Researcher: What surface does this 88-residue minibinder cover on its target, a DUF4352 domain-containing protein?

Target sequence: MLMVGTVGPFTAVDGSDESVSTKMRVSVRSAKYMSAAELGASHEPKRGQYVVLTLTIKNVGNETGRFSPYGAMRCQDGAGARDCTTRESVGGRDVDRQYAPGQSVTGSVVLDVVRRGGTVTYFDAPGRPSFTVLLPS

Starting binder: SREEELEAKLRAVAERVKAAFPDIESLEVKRYGEFIAAELVMKDGTKIFLVIEKGRPDVITIIVNPLLAEASSPEEYVEKVRELLAKQ

This is the structural model for those sequences.
Amino acid sequence: MLMVGTVGPFTAVDGSDESVSTKMRVSVRSAKYMSAAELGASHEPKRGQYVVLTLTIKNVGNETGRFSPYGAMRCQDGAGARDCTTRESVGGRDVDRQYAPGQSVTGSVVLDVVRRGGTVTYFDAPGRPSFTVLLPS
Amino acid sequence: SREEELEAKLRAVAERVKAAFPDIESLEVKRYGEFIAAELVMKDGTKIFLVIEKGRPDVITIIVNPLLAEASSPEEYVEKVRELLAKQ
């Protein structure tokens, strides 16, 4: 369980070879609720609200690892879990990439959530939860 | 201080939960900016989080990943932990 200002480990596999894995670190820099206008987004949120989750992703192991948030993060607010990822962007560096050993990238993921609060969980494979972030309300 | 009061509240709730579930072997409370969180770890490695957000001091969020519940009264805390553990 991670909160804003905390760091936790996760395991990533190589994007080309699932038998290769590496130790990763995720730092939750901020989680901010924003309107479509504030983001300059192309669309209104389908579920109610955008939240911009700013992460630092670092490969702390000795192999290549992939972080692939689009389609792989599920939000839970007590009413059920659902894919909350979007294609919206706030600019800056893209965290959705392969990471060479020692590589660190800070960037944002835009989520579409029904209500404030709850959690978001990253899945590194279908049915395999990796890390969970508690969202502020 | 307000933060010290909320931490003491959360610790008291976490101690009640620990007492109600004999398989809980550890309890740790930490401050995380706008959150205060208690981590309880069971013998089988299952983690239970009890969280107070400082902006919502009357609500405790109970997390047994990926399951979540909110509790607003003392009579709910242990029951909701039991419910989430049963759904694992």
């Amino acid at each position: 369980m991670l909160m804003v200002g905390t760091v936790g480990p996760f395991t990533a596999v190589d994007g080309s070879d699932e038998s290769v894995s590496t130790k990763m670190r995720v730092s939750v820099r901020s989680a901010k609720y924003m309107s479509a206008a504030e983001l300059g987004a192309s669309h209104e949120p389908k579920r109610g609200q955008y939240v911009v989750l700013t992460l630092t992703i670092k490969n702390v192991g000795n192999e290549t690892g992939r972080f692939s948030p689009y389609g792989a993060m599920r939000c839970q607010d007590g009413a059920g879990a659902r894919d909350c990822t979007t294609r919206e962007s706030v600019g800056g560096r893209d965290v959705d990439r392969q990471y060479a050993p020692g590589q660190s990238v800070t960037g944002s993921v835009v989520l579409d959530v029904v209500r404030r609060g709850g959690t978001v969980t990253y899945f590194d494979a279908p049915g395999r939860p990796s890390f969970t972030v508690l969202l502020p309300s | 201080s307000r933060e010290e009061e909320l931490e003491a509240k959360l610790r008291a709730v976490a101690e009640r939960v620990k007492a109600a579930f004999p398989d809980i072997e550890s309890l740790e409370v930490k401050r995380y900016g706008e959150f205060i969180a208690a981590e309880l770890v069971m013998k089988d490695g299952t983690k239970i989080f009890l969280v107070i957000e400082k902006g919502r001091p009357d609500v405790i969020t109970i997390i047994v990943n990926p399951l979540l519940a909110e509790a607003s009264s003392p009579e709910e805390y242990v029951e909701k932990v039991r419910e989430l553990l049963a759904k694992q």

Modeller: Its strands lie over the target's two ends, around M1 and M3 and from T132 to S137, and reach Q76 and G118. Every structure and change in binding here is computed, not measured. Swaps are in the binder, and the residues they touch are the target's. The parent sequence is the best design so far.

Researcher: Y32, in the first strand, rests on M3 and T6. Is Y32F a poorer binder than the parent?

Modeller: No, it is predicted to be equivalent, so the parent stays. Its placement is uncertain, but the hydroxyl seems dispensable.

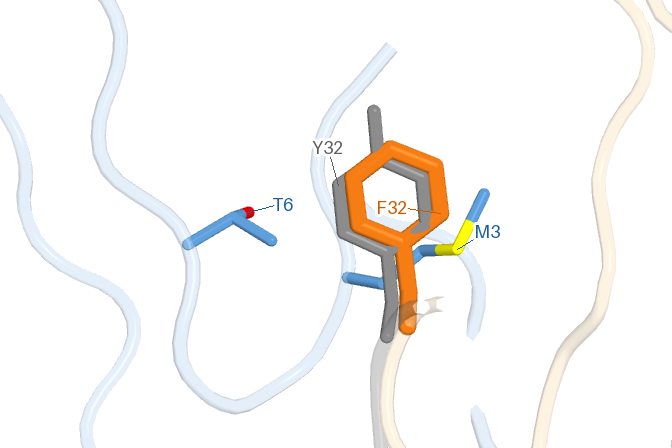
Y32F beside M3 and T6, with the old side chain gray, the new one orange and target residues blue. Each close-up shows one of several predicted models, with close polar atoms joined by dashes; only those that persist from model to model count as bonds in the text.

Researcher: E53, in the third strand, lies against P136 and S137, hydrogen-bonding to the serine's backbone and side chain. Does E53P bind more tightly or more loosely?

Modeller: More loosely, in the prediction, with no reliable pose. Proline cannot make those bonds and may distort the strand.

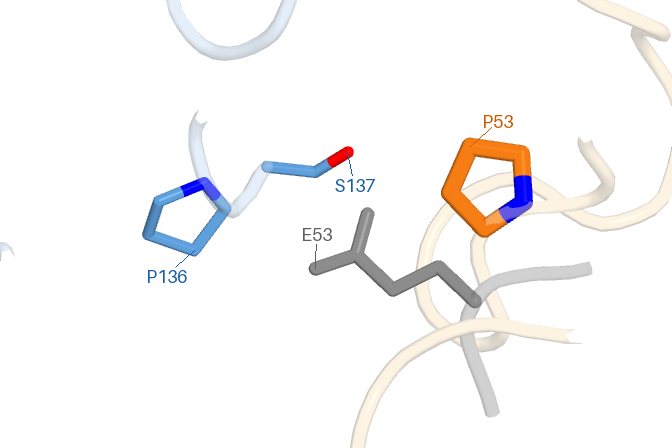
E53P with target P136 and S137.

Researcher: Loop residue S72 has no steady target contact. Is S72K neutral?

Modeller: No, it is predicted to be beneficial and becomes the parent. Lysine makes no steady contact either, so contacts don't explain the gain.

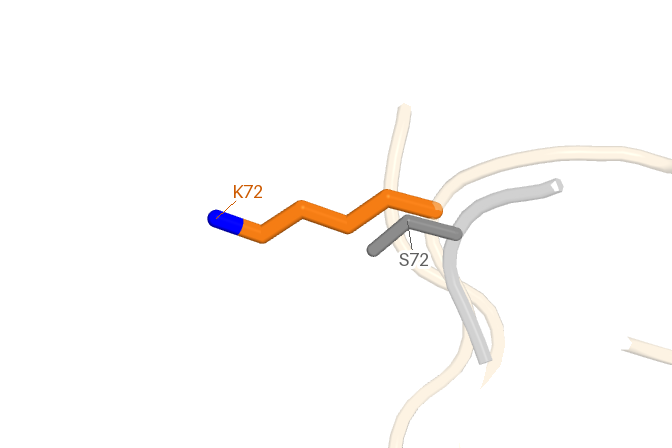
S72K, with no target residue close enough to draw.

Researcher: F35, in the second strand, touches M3, L134 and P136, while E53 holds S137. How is binding affected by F35A/E53F?

Modeller: Very negatively, by prediction, and the pose is uncertain. Losing the ring's hydrophobic cover, the hydrogen bonds or both could be responsible.

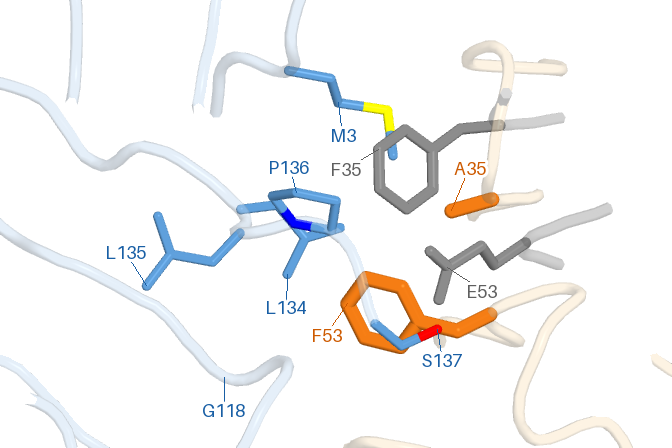
F35A/E53F near target M3, L134, P136 and S137.

Researcher: E53Q/P66K changes the S137 partner and a loop proline that grazes Q76. What happens to complex formation?

Modeller: It is predicted to be disfavoured. Without a dependable structure, neither swap can be singled out.

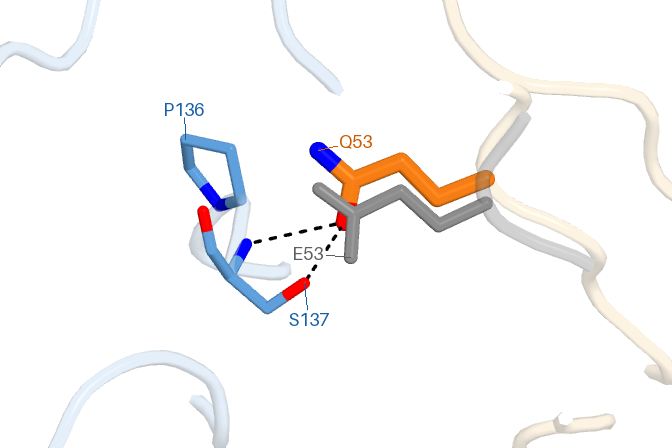
E53Q with target P136 and S137.

Researcher: N65, in a loop, hydrogen-bonds to T132. Would you expect N65V to loosen the hold?

Modeller: Yes, the predicted hold is far looser, with no settled pose. Valine lacks the bonding amide, and its branching may suit the loop poorly.

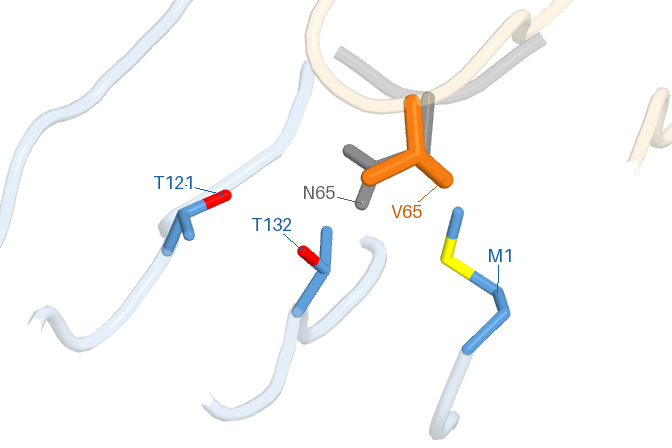
N65V near target M1, T121 and T132.

Researcher: E70, in the fifth strand, brushes R115, and E53 bonds to S137. Is E53L/E70W a poorer binder?

Modeller: Yes, far poorer in the prediction, and it cannot be placed reliably. Leucine forfeits the serine bonds, though tryptophan's bulk may also matter.

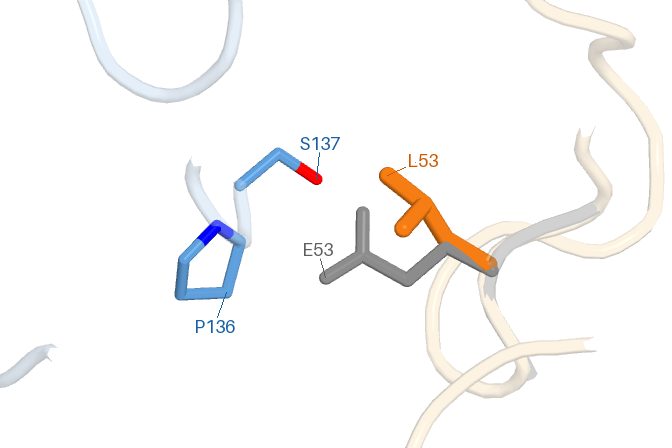
E53L, laid onto the earlier design's pose, with target P136 and S137.

Researcher: F49, in the third strand, sits against M1. Does F49W bind more tightly or more loosely?

Modeller: More tightly, as modelled, and it is carried forward. Tryptophan reaches both M1 and M3, its broader ring probably burying more of these flexible, nonpolar side chains.

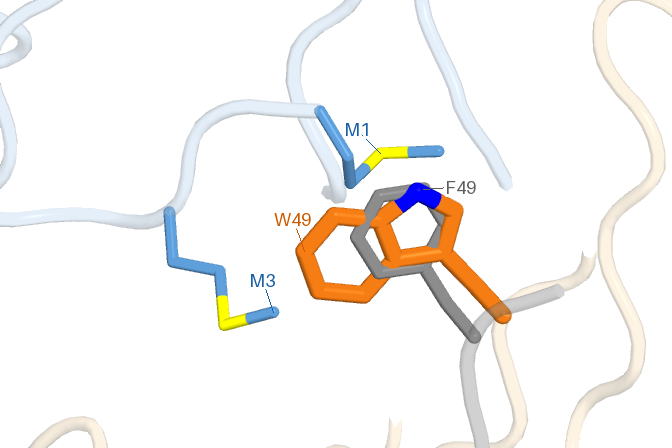
F49W with target M1 and M3.

Researcher: V51, in the same strand, contacts L134, and P66 skims Q76. Is V51P/P66F neutral?

Modeller: No, it is predicted to be highly detrimental, with no trustworthy pose. Proline lacks the backbone NH used in strand pairing, making V51P a suspect, but it isn't isolated.

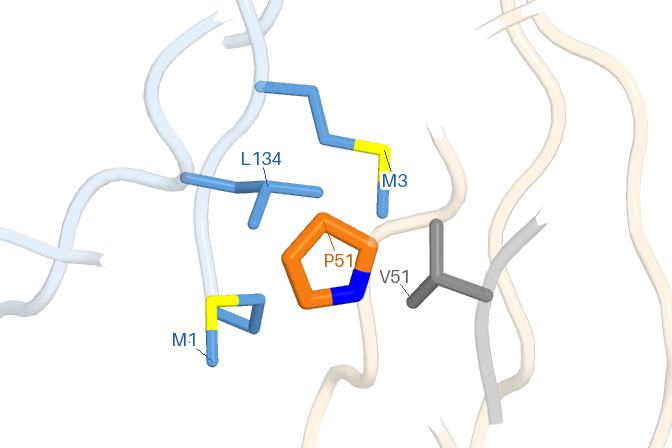
V51P, laid onto the earlier design's pose, near target M1, M3 and L134.

Researcher: Y32 touches M3 and T6, T61 in the fourth strand has no steady partner, and P66 grazes Q76. How is binding affected by Y32W/T61L/P66F?

Modeller: Positively, by prediction, giving a new parent. W32 covers M1, L2 and M3, L61 brushes L134, and F66 lies on T121, F123 and P129. The binder's L68 gains packing against Q76, while its F35 loses P136, and its A37 and W49 lose M3. Wider hydrophobic coverage plausibly helps, though no single swap can take credit. F66 is evidently tolerable, which strengthens the suspicion of V51P.

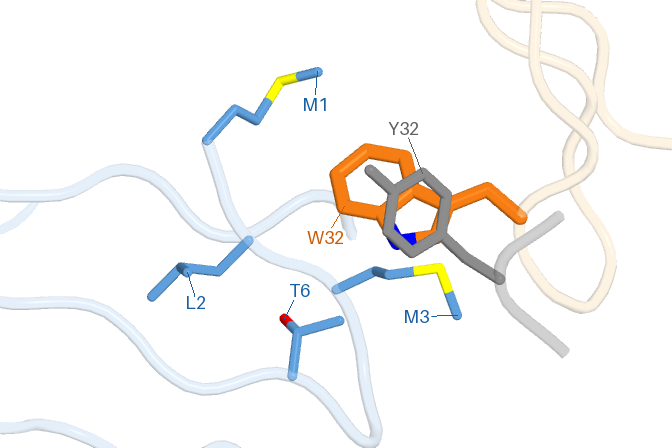
Y32W with target M1, L2, M3 and T6.

Researcher: L61 brushes L134, nearby I63 touches M1 and T119, and E70 now rests on G78. What does L61V/I63M/E70R do to complex formation?

Modeller: It is predicted to be strongly disfavoured, and the pose is doubtful. Arginine might be repelled by the target's R115 and R116, or the other swaps might disturb packing.

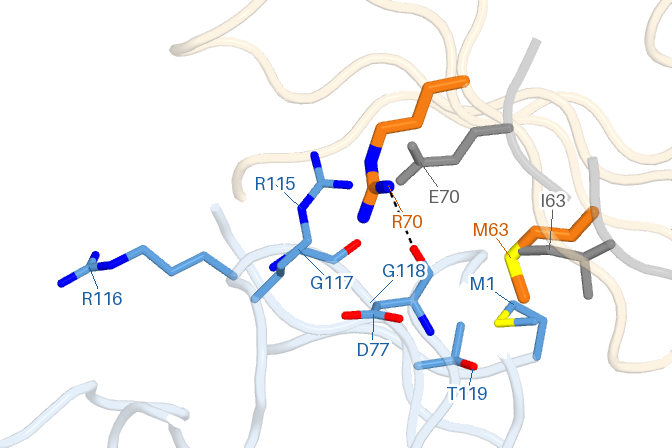
I63M and E70R near target M1, D77, R115, R116 and T119.

Researcher: E53 still hydrogen-bonds to S137. Would E53Q alone loosen the hold?

Modeller: Yes, greatly, in the prediction. Q53 only skims G117, G118, L135 and S137. The binder's E34 picks up P136 and the S137 backbone, and its W32 reaches L134, without compensating. Glutamine is similar in size, so the carboxylate, which accepts hydrogen bonds on both oxygens, probably matters.

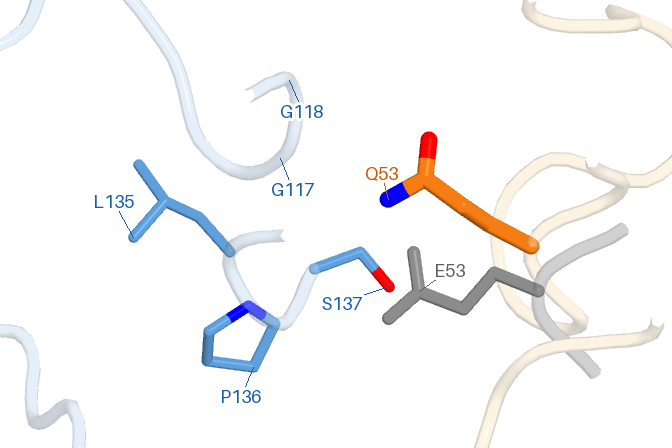
E53Q near target G117, G118, L135, P136 and S137.

Researcher: E28, in the first strand, has no steady target contact. Is E28S a poorer binder?

Modeller: No, the prediction is about equal, and the parent stays. Serine also stays clear of the target.

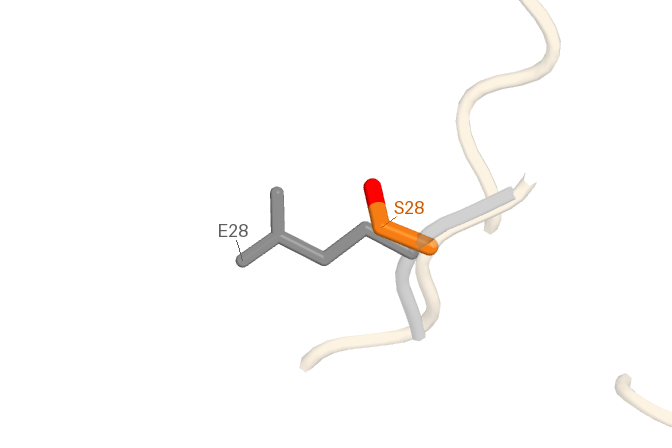
E28S, with no target residue within drawing range.

Researcher: L61 lightly touches L134, and F66 covers T121, F123 and P129. Does L61F/F66L bind more tightly or more loosely?

Modeller: More loosely, as computed. F61 loses L134, while L66 keeps the same partners. Leucine may cover that patch less fully than a flat ring, or F61 may fit poorly.

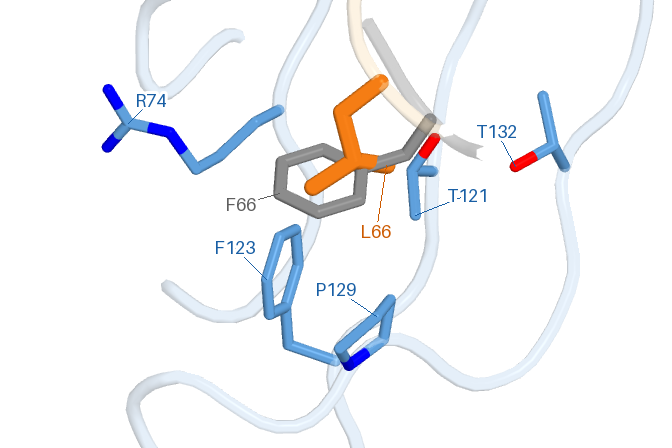
F66L near target T121, F123 and P129.

Researcher: W32 spans M1 to M3, W49 touches M1, and E53 holds S137. Is W32Y/W49F/E53Q neutral?

Modeller: No, the predicted loss is large. Y32 keeps only M3, F49 still meets M1, and Q53 merely brushes L135, P136 and S137. E53Q alone is already very costly, so the smaller rings' share is unclear.

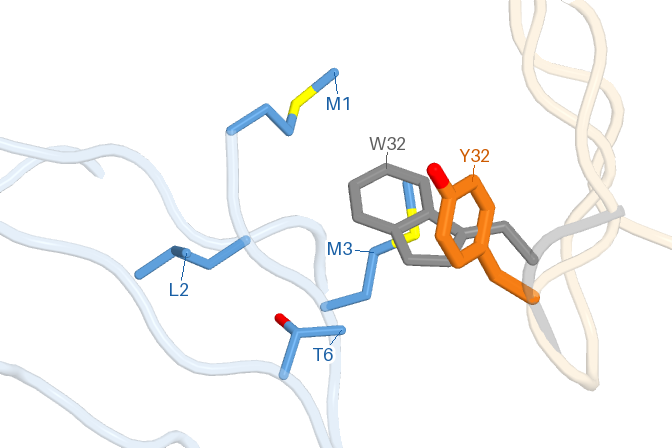
W32Y with target M1, L2, M3 and T6.

Researcher: I36, in the second strand, has no steady target contact, and E70 lies on G78. How is binding affected by I36F/E70L?

Modeller: Positively, in the prediction, and both swaps join the parent. F36 stays off the target and L70 keeps G78. Removing a negative charge near the target's D77 might help, as might better packing within the binder, but the contacts don't say.

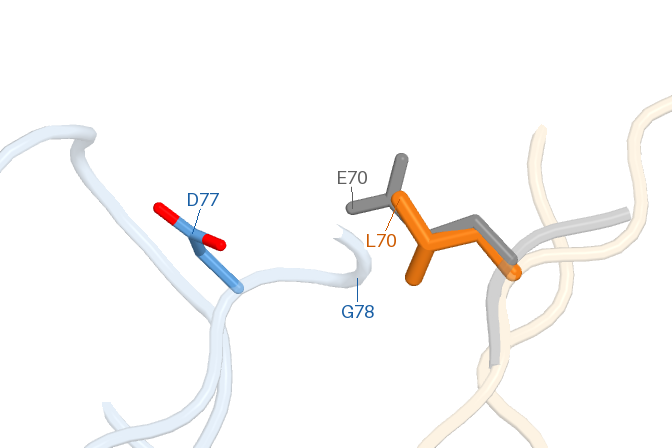
E70L with target D77 and G78.

Researcher: L67, in the fifth strand, grazes Q76, and E53 bonds to S137. What does E53Q/L67K do to complex formation?

Modeller: It is predicted to be heavily disfavoured. K67 still grazes Q76. Q53 touches S137 but bonds to the L135 backbone instead, while the binder's E34 takes up P136 and the serine bonds. That rearrangement is probably a poor substitute.

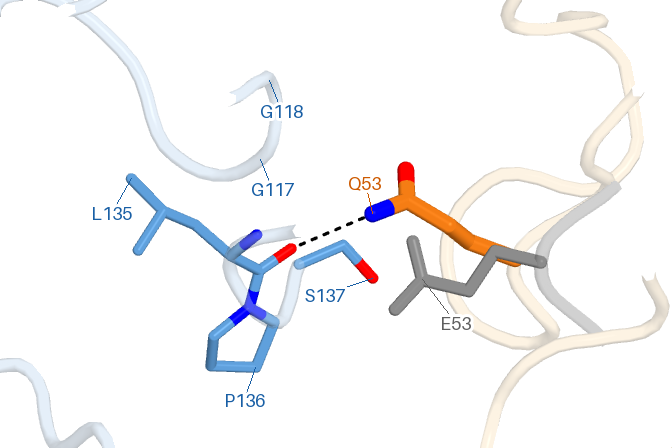
E53Q near target L135, P136 and S137.

Researcher: Would L67K alone, replacing that leucine at the edge of Q76, loosen the hold?

Modeller: No, it is predicted to tighten it and is kept, which points to E53Q for the preceding loss. K67 only brushes Q76 and the binder's I63 loses T119, so the contacts leave the gain unexplained.

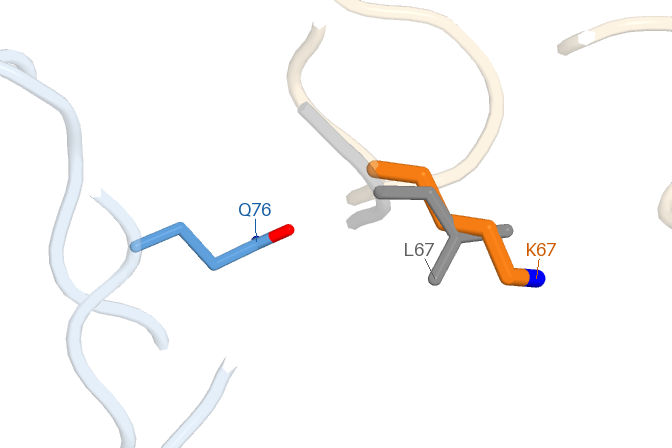
L67K with target Q76.

Researcher: Which design is best overall?

Modeller: That variant, carrying Y32W/I36F/F49W/T61L/P66F/L67K/E70L/S72K. It is predicted to bind far better than the start, with a confidently modelled interface.

Final binder: SREEELEAKLRAVAERVKAAFPDIESLEVKRWGEFFAAELVMKDGTKIWLVIEKGRPDVILIIVNFKLALAKSPEEYVEKVRELLAKQ

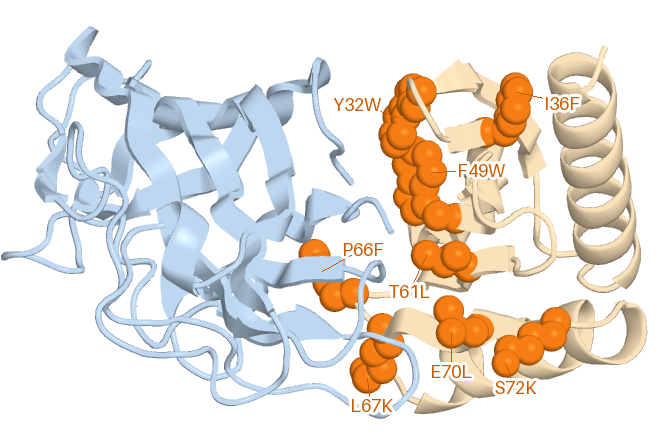
The final complex, with the target pale blue, the binder pale orange and side chains that differ from the start as orange spheres.

Researcher: What does this target want from a binder?

Modeller: The predictions favour hydrophobic cover with precise polar anchors. The binder's W32, W49 and I63 cover the target's M1, W32 and F35 cover M3, and F35 and V51 meet L134. A large ring helps at 49, and one at 32 belongs to an improved combination. Binder E53 supplies the carboxylate for S137. Binder F66 lies on T121 and P129, its backbone and that of L68 bond to Q76, and L68 and L70 rest against the loops at D77, G78 and G118. Lysines at 67 and 72 are favoured for reasons the contacts don't reveal.

The predictions argue against replacing E53, even with glutamine, and against proline in the third strand. They also disfavour valine at 65, although asparagine's bond to T132 is not among the final contacts. Shrinking F35 or F66, or putting arginine or tryptophan at 70, looks risky, but that evidence comes only from combined swaps.